Student: This site on a bacterial transcriptional activator domain-containing protein from Deinococcus mixes tryptophans, leucines and valines with charged side chains. How does a 75-residue minibinder cover the greasy parts while accommodating the charges?

The target is: MRDADGVWATEERERLRRWVTQVALETMDGWYRTGQFEKCVSLAERLLPLDPLDEALHEFLIQATLETRGGAAAYQSYLNSAETFRREVDEVPLRLKALGEDLRKRPFN

The starting binder is: MLRLSRRAMRLLRALARETGLSPDELAEILLYFYRRNRDAFERGRIRSREARALKRLFAALYEAYERAARRRRRA

Folding the sequences together gives this model.
Amino acid sequence: MRDADGVWATEERERLRRWVTQVALETMDGWYRTGQFEKCVSLAERLLPLDPLDEALHEFLIQATLETRGGAAAYQSYLNSAETFRREVDEVPLRLKALGEDLRKRPFN
Amino acid sequence: MLRLSRRAMRLLRALARETGLSPDELAEILLYFYRRNRDAFERGRIRSREARALKRLFAALYEAYERAARRRRRA
Repeated sequence: MRDADGVWATEERERLRRWVTQVALETMDGWYRTGQFEKCVSLAERLLPLDPLDEALHEFLIQATLETRGGAAAYQSYLNSAETFRREVDEVPLRLKALGEDLRKRPFN
Repeated sequence: MLRLSRRAMRLLRALARETGLSPDELAEILLYFYRRNRDAFERGRIRSREARALKRLFAALYEAYERAARRRRRA
């Protein structure tokens, strides 16, 4: 097995990348539970271009945005996520819809 | 910034490049994983092929983190 000097096989690179994304999701869960919401926003924003249909990344981004920037920003984040899913797979996931409904019912702050 | 051996830094940078993360972000994520799974690492129960392949990077990161933590306690 070759190391990271550009000699990793293509399959190994893809496995390592996916594994890092999984570890990142676990890390964001820990950050969210300990109130480190800006870290969740930052990491989700960096990872979404690589995994644009990962529901957990979108949920972390929306929920952490609510805690850092308020309800209007969180709802806009939801609308962006929903449009991505509609465009790419013609359907918004149920958990994301539920989150959007909760945000829509919030009074403006 | 953590101080790593040349080999460990090369691995960290290569993986950061593959994932679109900065090396600092990646190091933080890997350290979080190590701390949450410390007992499994110490008992040889890590099931993840990927975590085992990166065992030397984890060790280097943890040692650098501990060295930095000792410096902060002396300040």

Tutor: We can compare each variant with the parent sequence, meaning the best design so far. The structures and binding effects, however plausible, are computed rather than measured.

Student: The first round makes R36K and L54Y in the binder. Arg36 has no steady partner, while Leu54, in helix 3, touches target Leu16 and Trp19.

Tutor: The pair is predicted to bind more weakly. Lys36 sits near the like charge of target Arg33, and Tyr54 keeps Leu16 but loses Trp19. Elsewhere, contacts with target Trp8, Arg17 and Val23 are lost, and one with Glu26 appears. Repulsion or disturbed packing could be responsible.

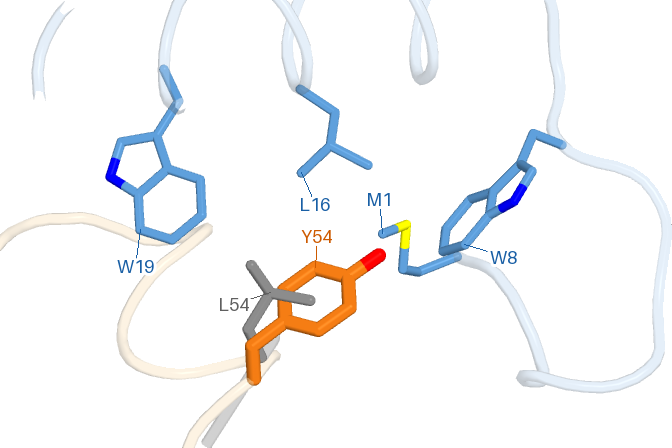
L54Y is shown near target Trp8, Leu16 and Trp19, with the old side chain gray, the new one orange and target residues blue. These views use one predicted model apiece and draw its polar contacts as dashes; the discussion ignores those that don't recur across predictions.

Student: What about F33Y with R49Q? Binder Phe33 rests against target Trp19 and Val23, and binder Arg49 lies near target Arg15.

Tutor: Computed binding is about unchanged, so the parent sequence stays. Tyr33 keeps both contacts, and Gln49 has no steady partner. Removing the like charge brings no evident gain in this pairing.

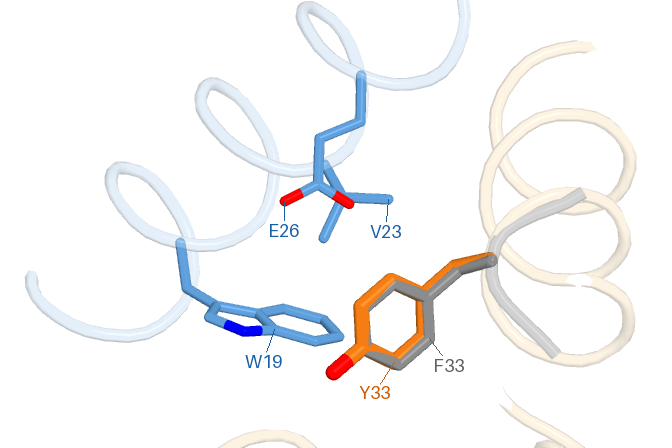
F33Y is shown with target Trp19, Val23 and Glu26.

Student: And I29H with A51I? Ile29, in binder helix 2, meets target Val23, Ala24 and Leu43, while Ala51 touches target Trp19.

Tutor: This scores far below the parent sequence. The binder cannot be placed reliably, so its new contacts are unknown. A polar ring may suit that greasy patch poorly, or isoleucine may crowd Trp19.

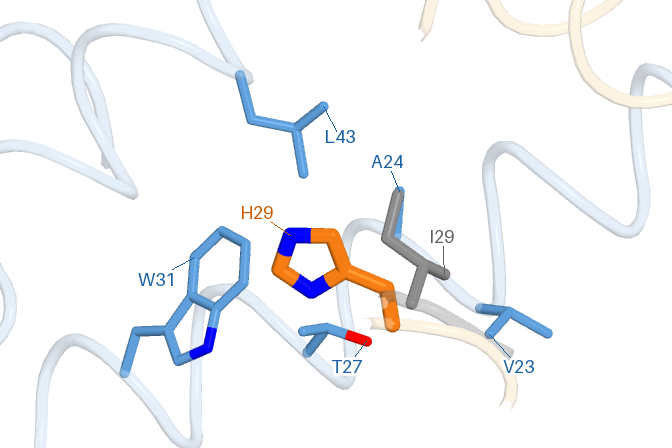
I29H is overlaid on the earlier pose, near target Val23, Ala24 and Leu43.

Student: How do E28Y and L30I fare? Binder Glu28 touches target Trp31 and forms a salt bridge with target Lys39, while Leu30 contacts target Trp19.

Tutor: Computed binding goes down sharply, and no trustworthy arrangement emerges. Losing the charge pair could matter, as could branching near the backbone beside Trp19.

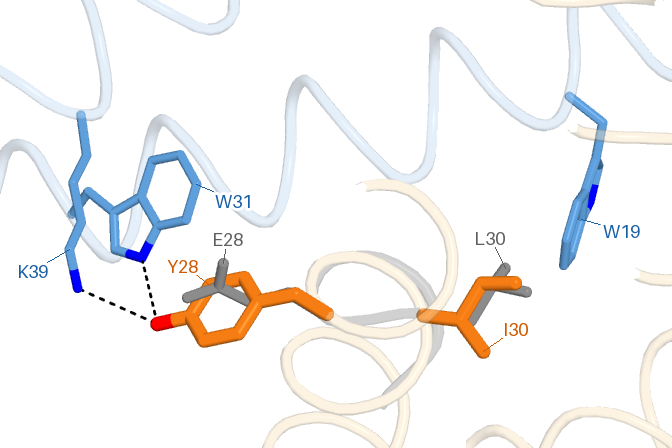
E28Y and L30I appear with target Trp19, Trp31 and Lys39.

Student: What does I29V do alone, shortening the side chain against target Val23, Ala24 and Leu43?

Tutor: It is predicted to be tolerated, with no clear gain, and is not kept. Valine holds Val23 and Ala24 and trades Leu43 for target Thr27, while binder Gly20 loses its backbone hydrogen bond to target Arg46. A smaller branched hydrocarbon apparently suffices.

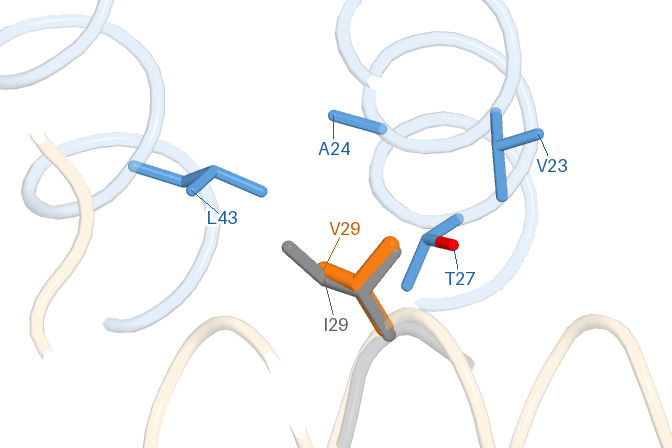
I29V is shown among target Val23, Ala24, Thr27 and Leu43.

Student: Next come L15Q and F33L. Leu15, in binder helix 1, touches target Trp8 and Val20, and Phe33 covers target Trp19 and Val23.

Tutor: Together they are predicted to be very damaging, leaving the binder's position uncertain. Glutamine adds polarity and leucine removes an aromatic face, so either might weaken the nonpolar packing.

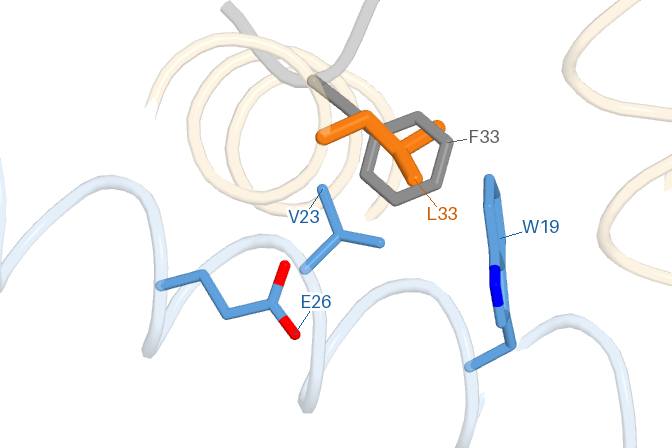
F33L is overlaid on the earlier pose, beside target Trp19, Val23 and Glu26.

Student: Suppose R49P accompanies L54Y? Binder Arg49 neighbours target Arg15, and Leu54 lies against target Leu16 and Trp19.

Tutor: The variant is predicted to bind much more weakly. Pro49 has no steady partner, Tyr54 again loses Trp19, and binder Leu30 loses it too. Helix 1 again gives up contacts with target Trp8 and Arg17. The repetition suggests that tyrosine shifts the packing, though it is never tested alone.

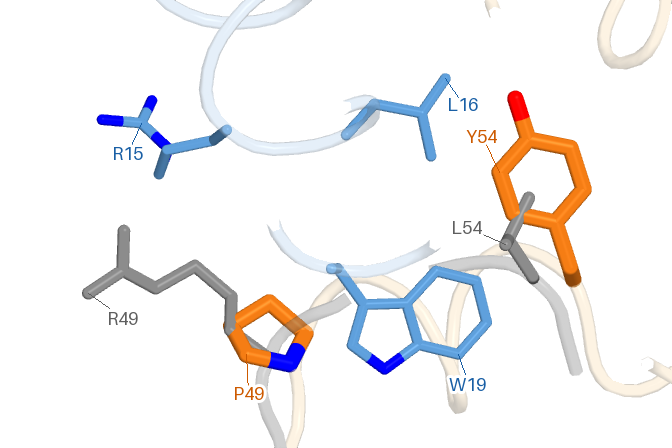
L54Y and R49P appear with target Arg15, Leu16 and Trp19.

Student: What of T19V? Binder Thr19 sits against target Arg17 and Val20.

Tutor: It scores about level with the parent sequence and is not adopted. Valine has a similar shape and keeps both contacts, which suggests the hydroxyl contributes little.

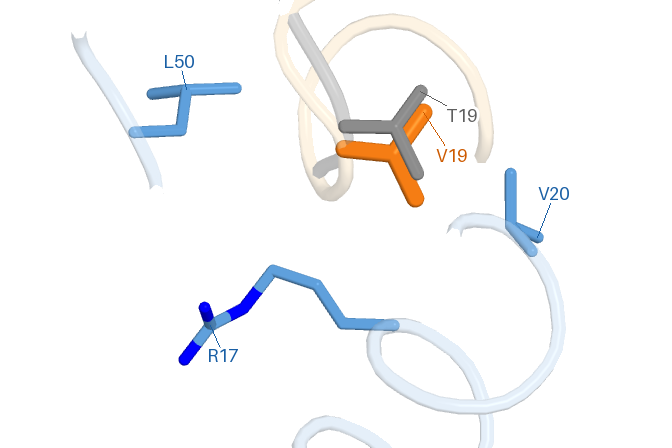
T19V is shown with target Arg17, Val20 and Leu50.

Student: And L15F with L54F? The first leucine meets target Trp8 and Val20, the second target Leu16 and Trp19.

Tutor: Computed binding goes far down, with no dependable placement. Both positions stay hydrophobic, so the likelier trouble is the size or shape of one or both rings.

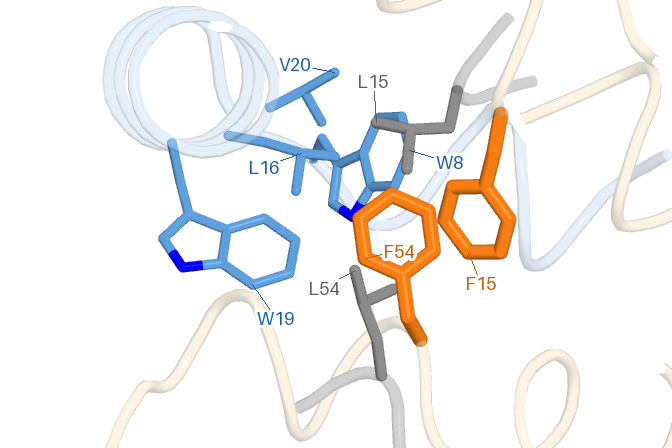
L15F and L54F appear with target Trp8, Leu16, Trp19 and Val20.

Student: This round pairs L21Y with E28Q. Leu21, in a binder loop, touches target Leu47, and Glu28 engages target Trp31 and Lys39.

Tutor: The pair scores below the parent sequence. Tyr21 keeps Leu47, reaches target Val20 and hydrogen-bonds to target Thr21. Gln28, however, loses the salt bridge and only grazes Trp31. That loss may outweigh the added contacts, or the tyrosine may itself fit poorly.

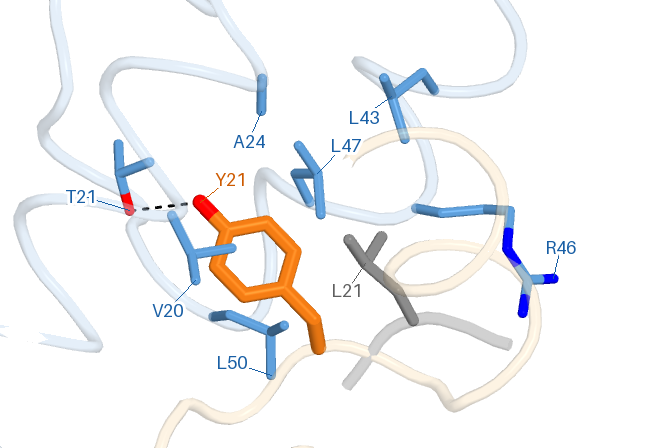
L21Y is shown near target Val20, Thr21 and Leu47.

Student: What about E25Q? Glu25, in binder helix 2, lies against target Arg46 in a salt bridge.

Tutor: It is predicted to bind more tightly and becomes the parent sequence. Gln25 hydrogen-bonds to target Ser42 and touches target Leu43, which binder Ile29 releases. A neutral amide may settle beside that leucine more easily than a carboxylate, and salt bridges often contribute little when water competes.

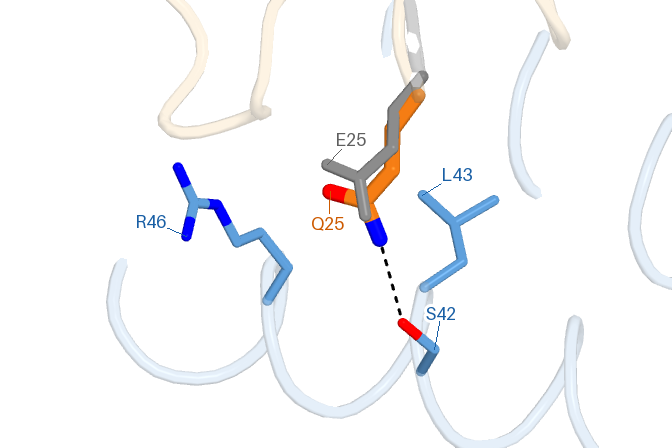
E25Q is shown with target Ser42, Leu43 and Arg46.

Student: From there, what do I29L and A51G do? Binder Ile29 now meets target Val23, Ala24 and Thr27, and Ala51 just brushes target Trp19.

Tutor: They are predicted to be severely damaging, and the geometry is too uncertain to assign contacts. Leucine's different branching may fit badly, or flexible glycine may destabilize helix 3.

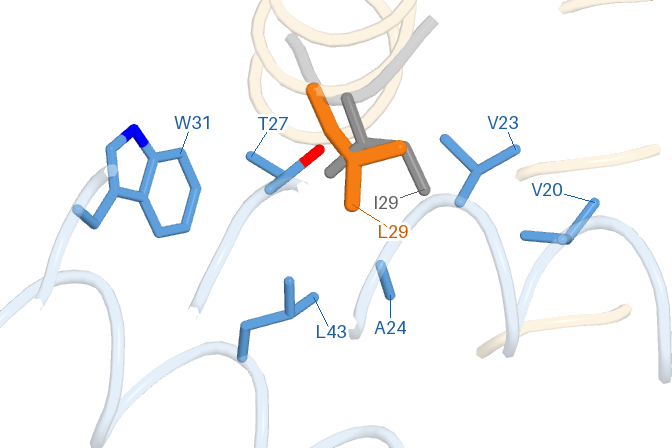
I29L is overlaid on the earlier pose, among target Val23, Ala24, Thr27 and Leu43.

Student: And E50K with A51P? Binder Glu50 bridges to target Arg15 and touches target Leu16 and Trp19, while Ala51 skims that tryptophan.

Tutor: This variant scores far below the parent sequence. Lys50 retains only Trp19, Pro51 meets target Trp8, Glu12 and Leu16, and binder Ser48 loses its hydrogen bond to Trp19. Helix 3 seems to shift, perhaps through charge reversal, proline's backbone constraints, or both.

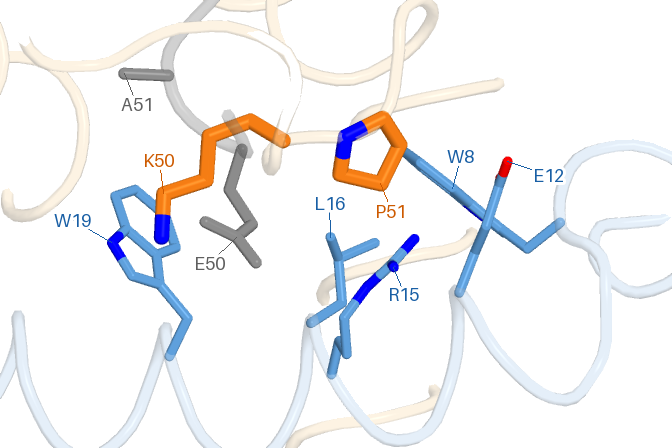
E50K and A51P appear with target Trp8, Glu12, Arg15, Leu16 and Trp19.

Student: How does Y32H fare? Binder Tyr32 leans on target Thr27.

Tutor: Computed binding holds about steady, so tyrosine stays. His32 keeps the contact and adds a hydrogen bond to Thr27, which may only repay the cost of shedding water.

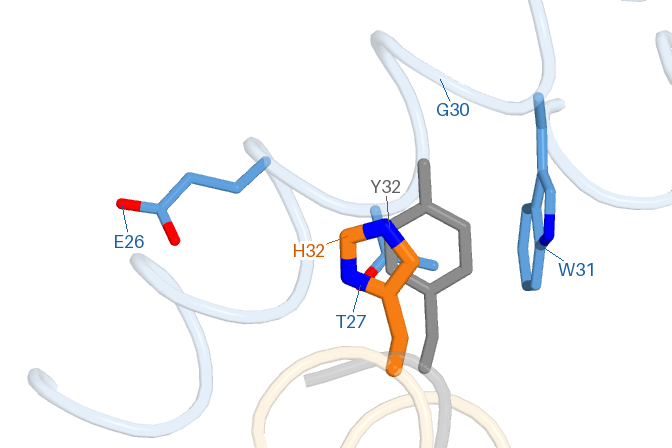
Y32H is shown near target Glu26, Thr27 and Trp31.

Student: What about I29V with Y32D? Both original residues touch target Thr27, and Ile29 also meets target Val23 and Ala24.

Tutor: The combination is predicted to be advantageous, and both substitutions carry forward. Val29 keeps those partners and adds target Leu43, Asp32 hydrogen-bonds to Thr27, and binder Ala51 settles against target Trp19. Smaller side chains may let the helix seat better. I29V alone is neutral in the earlier background, but that does not isolate aspartate's contribution here.

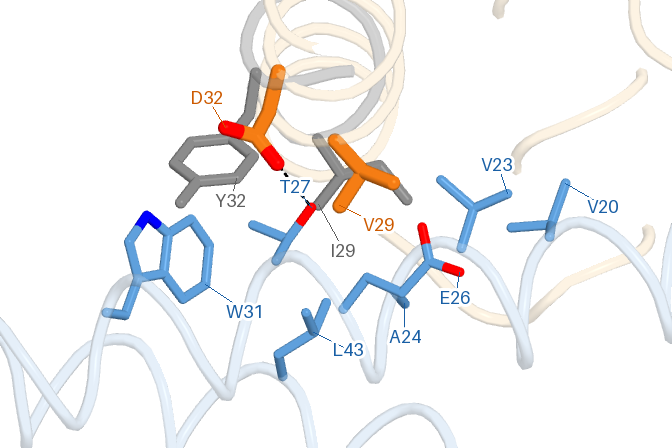
I29V and Y32D appear with target Val23, Ala24, Thr27 and Leu43.

Student: And E18L with S22L? Binder Glu18 forms a salt bridge with target Arg13, while Ser22, in the loop, hardly reaches target Arg46.

Tutor: Computed binding goes up, and both are kept. Leu18 lies against target Trp8 and Arg13, and Leu22 against Arg46, although binder Leu26 loses target Val20. An arginine's hydrocarbon stem offers nonpolar surface, which may explain the gain, but neither leucine can be credited separately.

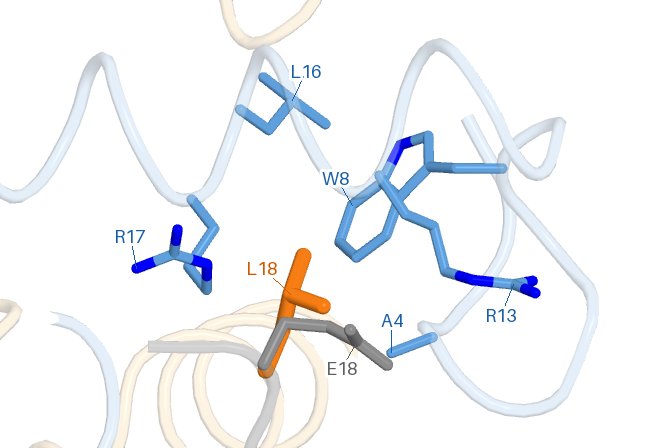
E18L is shown near target Trp8, Arg13 and Arg17.

Student: Which design comes out best overall?

Tutor: The one carrying E18L, S22L, E25Q, I29V and Y32D. It is predicted to bind much more tightly than the start, with a confidently modelled interface.

Its sequence is: MLRLSRRAMRLLRALARLTGLLPDQLAEVLLDFYRRNRDAFERGRIRSREARALKRLFAALYEAYERAARRRRRA

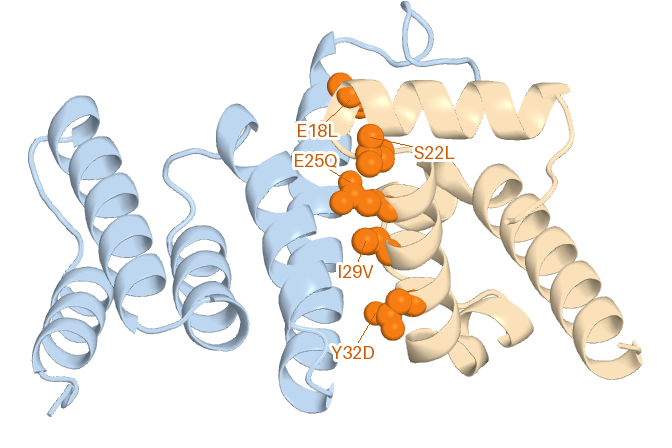
The final complex shows the target in pale blue and the binder in pale orange, with side chains that differ from the start as orange spheres.

Student: So what does this target want from a binder?

Tutor: The predictions favor a closely fitted nonpolar centre. Target Trp19 is surrounded by binder Leu30, Phe33, Glu50, Ala51, Leu54 and Phe58, with a hydrogen bond from Ser48. Binder Leu15 covers target Trp8 and Val20, and valine or isoleucine at binder position 29 fits target Val23 and Ala24. The binder also appears to tolerate tyrosine at 33 and valine at 19.

Around that centre, they favor binder leucines at 18 and 22 against target arginines, glutamine at 25 by target Ser42, and aspartate at 32, alongside Val29, by target Thr27. Salt bridges need judging individually: those from binder positions 18 and 25 appear dispensable, whereas both variants removing the one from binder Glu28 to target Lys39 score lower.

The warnings all come from paired substitutions, so individual blame is uncertain. Still, the predictions favor a binder that avoids aromatic rings at 15 and 54, glutamine at 15, leucine at 33, histidine or leucine at 29, lysine at 50, proline early in helix 3, and replacement of the small alanine at 51.